The target is a CENP-V/GFA domain-containing protein from Vibrionales: MTNIIHTGECACGLVQLRCKDEPLRTSICHCFECQKRTGSVFGVQAKFDKEQVILDGDTTNYTRISDDGNEVKYEFCPACGTTMRLLLSTAPEIVVVPVGIFNNTEFHEPKVSIYEQRKHGWVSFECTMEHIQ

The starting binder is a nanobody: EVQLQASGGGLVQPGGSLRLSCAASGISLSKFEISWYRQAPGKQREVVATILPLGLTDYQDSVEGRFTISRDMAKNTVYLQMNSLKPEDTAVYFCNAFTILGNYRLYWGQGTQVTVSS

In silico complex, binder last:
């Protein structure tokens, strides 16, 4: 049923995000762009329909161009730098949210891990996933 | 050109079964996740079942155990077997194809009506 709200916030609390209902899917991405964006060894993010997601607060953004010329926009808090969501020019009906902003260790586990040719070799996961290079 | 064509809907009595098909052209199923969505009148659309590029499946709680998503790679077609149908399953059913490999592509198919009533 459609009564669940997932609330996320940036590190300083000035930007908040609410997601109605469950995500379409949670994924792990090992590509170098996700490593750079997080300052870590991979990104973990949840895909939602755009109608599920409401963002409150002021953000600034950074737009990168993928190898195929498509735009990926990062919206982040200008004060603390926390990335709140990613927007995809080729799939505008979708909003991608980094899972870490939800402060919820029981958030949906990932179902797929992509770009594993760039996965750090000391990383392993207990959850059942598709592993895609 | 990518096309997704859903078919197989119809009128069925409660407890009955239907099998929906989503025929894809212009994409390879091995590179896309395929999801079945449904939308009842006055409601937002919702995902009911997903099959990932390597075959892993996932289901909405309300349909798990009753619906089975599968695919035939030779026919480039994804199926939704719907058993033990209930009036609340009445909706337009449609599929989409999504990938985050490379291009972040999302494609929607046309819907097929499923009606469950006595």
């Amino acid at each position: 049923m459609t009564n669940i709200i997932h609330t996320g916030e940036c590190a300083c609390g000035l930007v908040q995000l609410r997601c109605k209902d469950e995500p379409l899917r949670t994924s792990i991405c090992h590509c170098f762009e996700c490593q750079k964006r997080t300052g870590s060894v991979f990104g973990v993010q949840a895909k939602f329909d755009k109608e599920q997601v409401i963002l409150d607060g002021d953000t600034t953004n950074y737009t990168r161009i993928s190898d195929d010329g498509n735009e990926v926009k990062y919206e982040f808090c200008p004060a603390c730098g926390t990335t709140m969501r990613l927007l995809l020019s080729t799939a505008p009906e979708i909003v991608v949210v980094p899972v870490g902003i939800f402060n919820n260790t029981e958030f949906h586990e990932p179902k797929v891990s992509i770009y594993e040719q760039r996965k750090h070799g000391w990383v392993s996961f207990e959850c059942t996933m598709e592993h895609i290079q | 050109e990518v096309q997704l064509q859903a078919s197989g809907g119809g009128l069925v009595q409660p407890g009955g079964s239907l099998r929906l098909s989503c025929a894809a052209s212009g994409i390879s199923l091995s590179k896309f996740e395929i999801s079945w969505y449904r939308q009842a009148p006055g409601k937002q659309r919702e995902v009911v079942a997903t099959i990932l590029p390597l075959g892993l499946t996932d289901y909405q709680d309300s349909v798990e155990g009753r619906f089975t998503i599968s695919r035939d790679m030779a026919k480039n077609t994804v199926y939704l077997q719907m058993n033990s149908l209930k009036p609340e399953d009445t909706a337009v059913y449609f599929c989409n194809a999504f990938t985050i490999l490379g291009n972040y592509r999302l494609y929607w198919g046309q819907g097929t009506q499923v009606t469950v009533s006595s």

Residues are numbered sequentially along each chain, not by an antibody scheme. All structures and outcomes here are predictions, and real binding may differ.

The binder's CDR2 lies against target K111, E130 and I132, while E33 in CDR1 forms salt bridges with target R25 and K47. CDR3 covers a largely hydrophobic surface, including target L88, I94, I114 and Y115, and hydrogen bonds to target D68 and T90. This design is the first running best.

## Mutant 1

What does L56->I/I100->R do? Computed binding stays about level, and the running best stands. Binder I56 keeps the backbone hydrogen bond to target E130 and also reaches M129. Binder R100 still touches target I114 but brings a positive charge near target R64. Hydrogen bonds are gained and lost elsewhere, so the effects may cancel.

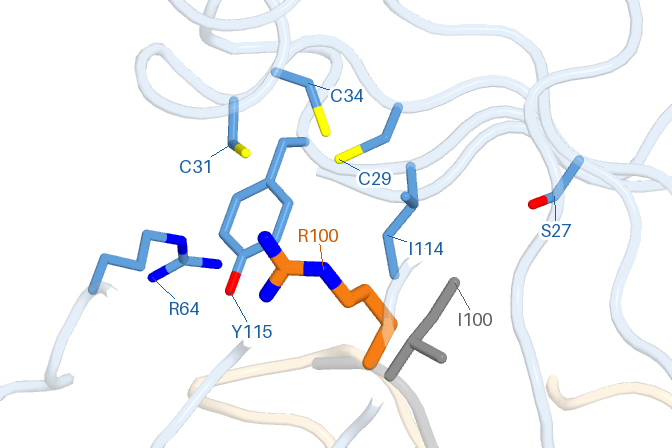
I100->R near target R64 and I114, with the old side chain gray, the new one orange and target residues blue. These views use one predicted model apiece and draw its polar contacts as dashes; some don't hold up in repeat predictions, and the text doesn't count them.

## Mutant 2

How does F98->Q/N103->Y fare? The modelled interface deteriorates, so both are dropped. Binder Q98 hydrogen bonds to target K47, where the ring used to rest. Binder Y103 lies along target S66, D67 and D68 but lacks the asparagine's hydrogen bonds to D68 and T90. Those losses may matter, as may the loss of binder D58's salt bridge to target K111.

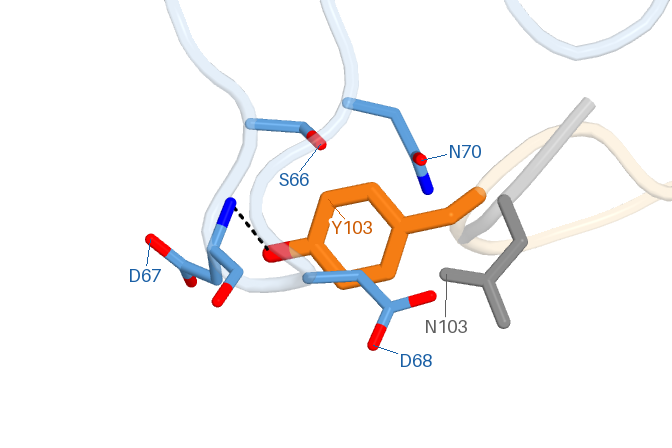
N103->Y beside target S66, D67, D68 and N70.

## Mutant 3

What follows from F98->V/R105->L? Computed binding goes down, and neither is kept. The smaller binder V98 leaves target K47 and only grazes R25, while binder L105 meets target T90 as arginine did. Contacts with target I114 and I132 also disappear. Lost bulk at 98 could contribute, though it is not tested alone.

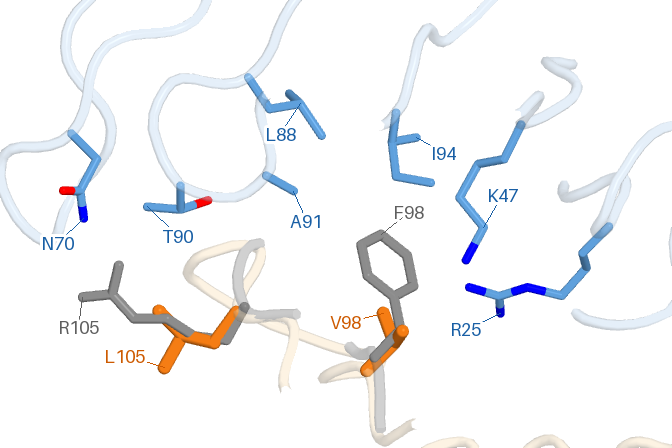
F98->V/R105->L with target R25, K47, L88 and T90.

## Mutant 4

Does G55->K/D58->E/L106->M change the prediction? The modelled interface is about as good as before, and the running best remains. Binder K55 keeps glycine's backbone bond to target E130, and binder E58 moves its salt bridge from target K111 to R25. Binder M106 covers target A91, E93 and I94 as leucine did, suggesting that either greasy side chain serves.

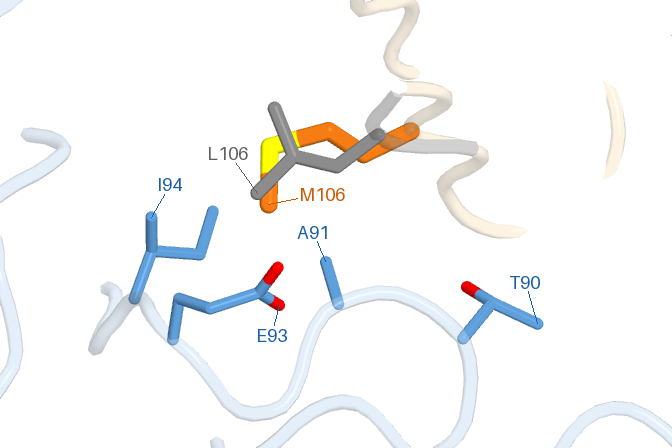
L106->M against target A91, E93 and I94.

## Mutant 5

What comes of P53->V/L56->I? The modelled interface deteriorates, and the pair is set aside. Binder V53 gains a backbone bond to target E130 but gives up proline's contact with I132, and the salt bridge to target K111 goes too. Binder I56 behaves as in the neutral mutant 1, so suspicion falls on losing the proline, whose rigidity may shape CDR2.

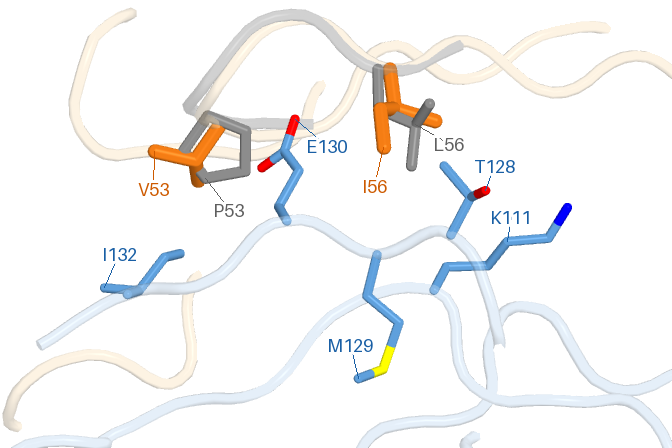
P53->V/L56->I near target M129, E130 and I132.

## Mutant 6

How does the binder respond to L54->N/G55->H/L56->K? Computed binding goes down sharply, and the mutant is discarded. All three original residues hydrogen bond through their backbones to target E130, and both leucines lean against it. The mutant has no reliably predicted placement, so no new contacts can be read. Polar replacements may unsettle this turn.

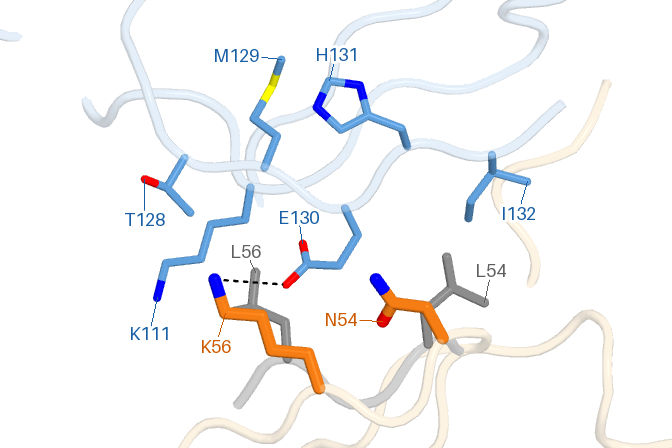
L54->N/L56->K with target K111, M129, E130 and I132.

## Mutant 7

What is the effect of F32->V/L56->M? The modelled interface improves, making this the running best. Binder position 32 has no consistent target contact before or after, and binder M56 adds target M129 while holding E130. Binder Y37 gains a hydrogen bond to target D49, and binder L106 pairs backbones with target T90, though binder N103 loses a bond to target D68. The M129 and D49 contacts also appear in mutant 1 without benefit, so the cause is uncertain.

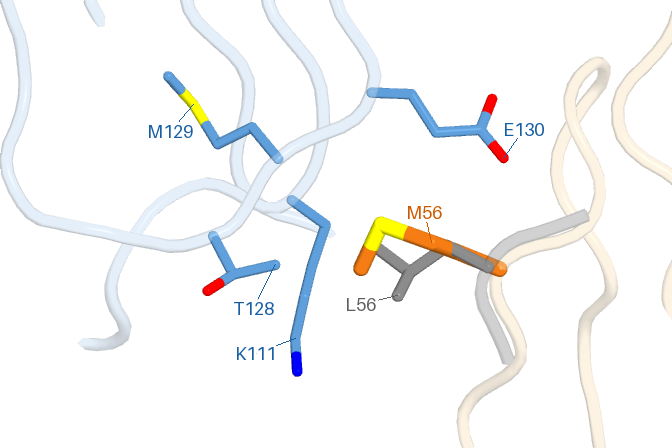
L56->M beside target K111, M129 and E130.

## Mutant 8

Where does L54->H/D58->G lead? Computed binding goes far down, leaving mutant 7 the running best. No dependable pose emerges. Beforehand, binder L54 rests on target E130 and bonds to it through the backbone, whereas binder D58 only brushes target K111. That makes the leucine the likelier loss, although glycine could also loosen the chain.

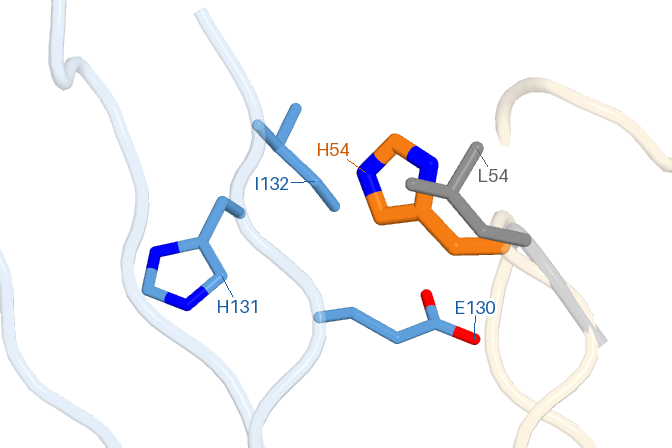
L54->H laid onto the earlier design's pose, near target E130, H131 and I132.

## Mutant 9

What happens with M56->T/Y104->F? Computed binding hardly moves, and neither is adopted. Binder T56 gives up target M129 but adds a side-chain hydrogen bond to E130. Binder F104 shifts from target L88 to Y115 and keeps its backbone bond to T90, so the tyrosine hydroxyl appears dispensable.

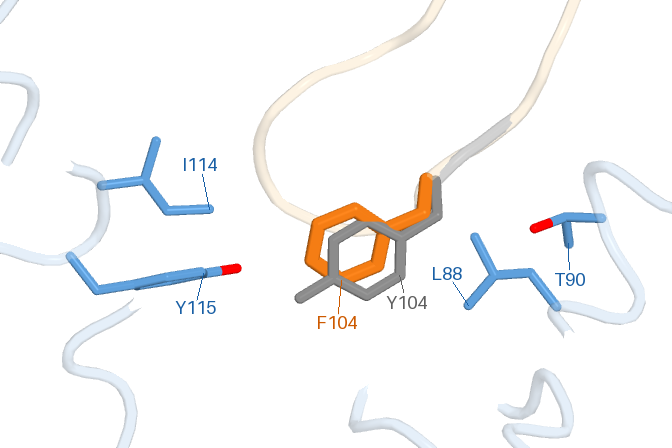
Y104->F among target L88, T90 and Y115.

## Mutant 10

How does L54->V/Y104->A/R105->S turn out? The modelled interface deteriorates severely, and all three are dropped. Side chains shrink where the binder meets target E130, L88 and T90, and the complex can no longer be placed with confidence. Losing the ring at 104 may hurt, but this is also another large setback involving binder L54.

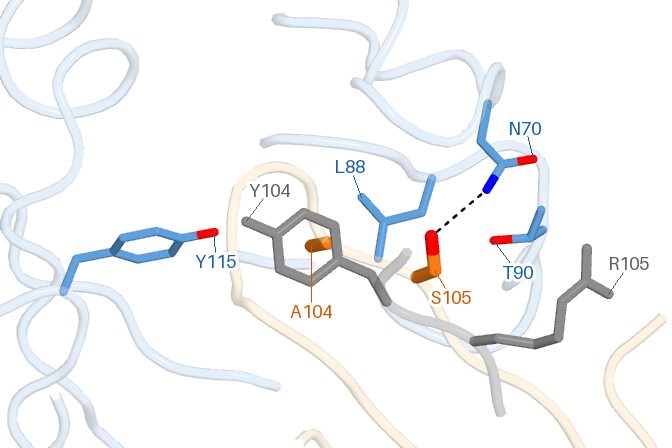
Y104->A/R105->S with target L88, T90 and Y115.

## Mutant 11

What does L101->I/R105->N bring? The modelled interface holds roughly steady, so mutant 7 stays in place. Binder I101 sits against target I114, Y115 and I132 just as leucine did, a natural fit for this hydrophobic patch. Binder N105 still touches target T90, though binder L106 loses its backbone pairing there.

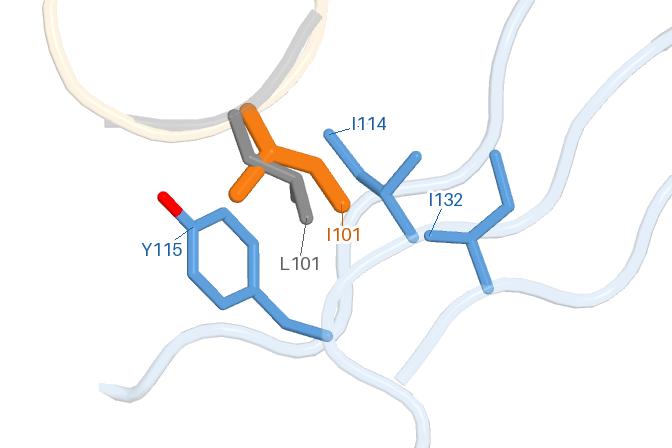
L101->I against target I114, Y115 and I132.

## Mutant 12

How does M56->T/L101->I/R105->T compare? Computed binding goes up, and all three pass into the running best. Binder T56 and I101 repeat their contacts from mutants 9 and 11. Binder T105 adds a hydrogen bond to target T90 that arginine lacked, while binder F98 reaches target A91 and binder G102 bonds to target S66. The short hydroxyl side chain at 105 is a plausible contributor, but the mutations may work together.

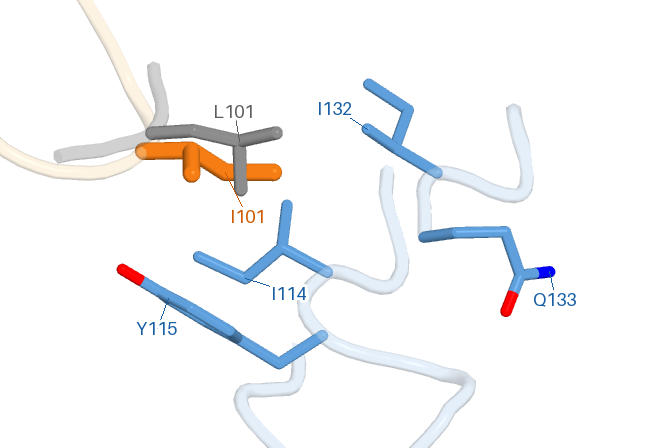
L101->I with target I114, Y115, I132 and Q133.

## Mutant 13

What results from F98->Y/N103->Y? The modelled interface deteriorates, and mutant 12 remains the running best. Binder Y98 keeps target K47, L88 and I94 but loses A91, and its hydroxyl may suit these mostly nonpolar neighbors poorly. Binder Y103 preserves the backbone bonds to target D68, N70 and T90. Such small contact changes explain little of the decline.

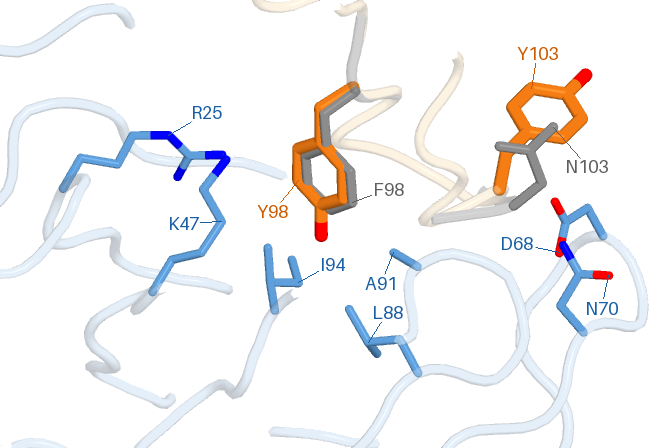
F98->Y/N103->Y with target K47, D68, N70, L88 and A91.

## Mutant 14

What does L52->F/T105->M do to the prediction? Computed binding goes down steeply, so neither is carried forward. Binder F52 adds target R25 and V112 to leucine's contacts with K111 and E130. Binder M105 cannot make threonine's side-chain bond to target T90, and mutant 12's other gains at target A91 and S66 vanish. The larger ring may crowd the interface, but the two effects cannot be separated.

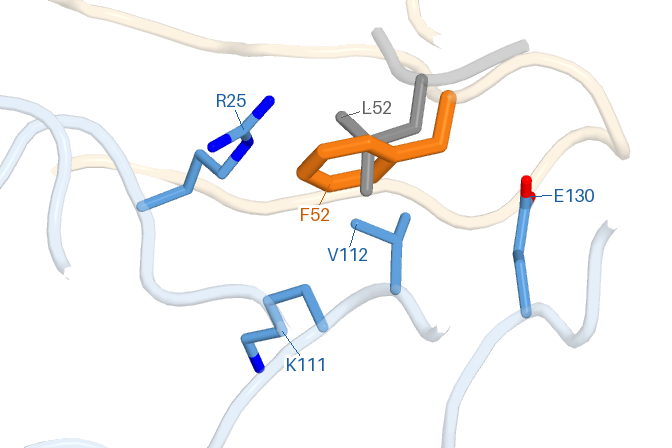
L52->F among target R25, K111, V112 and E130.

## Mutant 15

How does I100->L/N103->S perform? The modelled interface improves, giving a new running best. Binder L100 extends from target I114 to V112 and R25. Binder S103 retains the backbone bonds to target D68, N70 and T90, and binder G102 now pairs backbones with D68. Leucine may fill the surface better while serine lets the loop settle, though neither is tested alone.

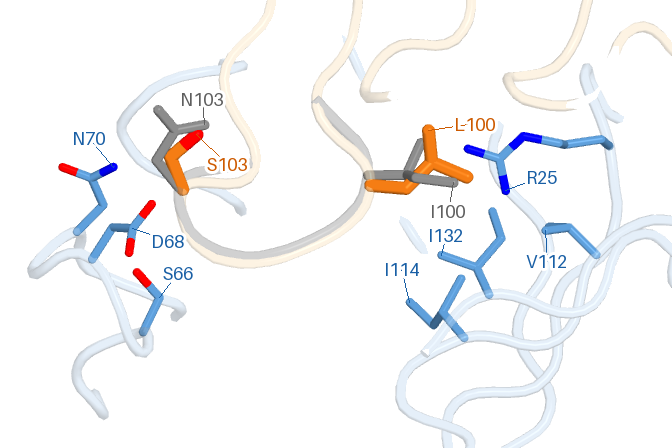
I100->L/N103->S with target R25, D68, N70, V112 and I114.

## What the target wants

Mutant 15 is the overall best, with computed binding far above the start and a confidently modelled interface. It carries F32->V/L56->T/I100->L/L101->I/N103->S/R105->T: EVQLQASGGGLVQPGGSLRLSCAASGISLSKVEISWYRQAPGKQREVVATILPLGTTDYQDSVEGRFTISRDMAKNTVYLQMNSLKPEDTAVYFCNAFTLIGSYTLYWGQGTQVTVSS

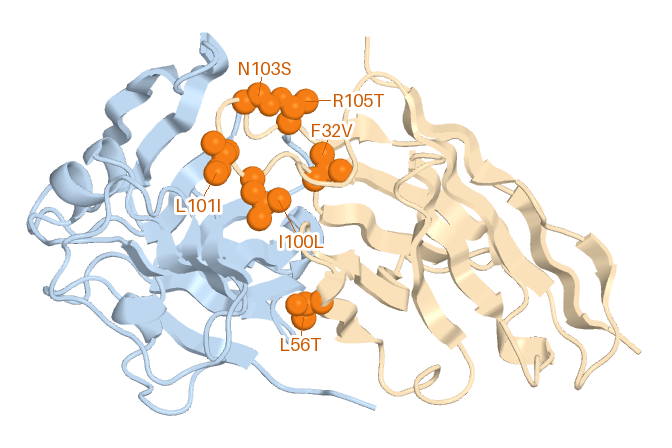
The final complex, with the target pale blue, the binder pale orange and side chains that differ from the start as orange spheres.

The predictions favor a binder CDR2 that holds target E130 through backbone bonds at 54 to 56, with L52, P53 and L54 preserved. Position 56 is more tolerant, and threonine there adds a hydrogen bond. Binder E33 and D58 complement target R25, K47 and K111, while framework Y37 bonds to target D49.

In CDR3, they favor phenylalanine at 98 against target L88, A91 and I94, and aliphatic side chains at 100 and 101 over target V112, I114, Y115 and I132. Small residues at 102 and 103 suit backbone bonding around target D68. An aromatic ring at 104, threonine at 105 and a hydrophobic residue at 106 complete the hold around target T90.

The predictions argue against replacing binder L54 or F98, placing tyrosine at 103, or enlarging 52 and 105 together. Each warning comes from combined mutations, so none proves the effect of a single residue.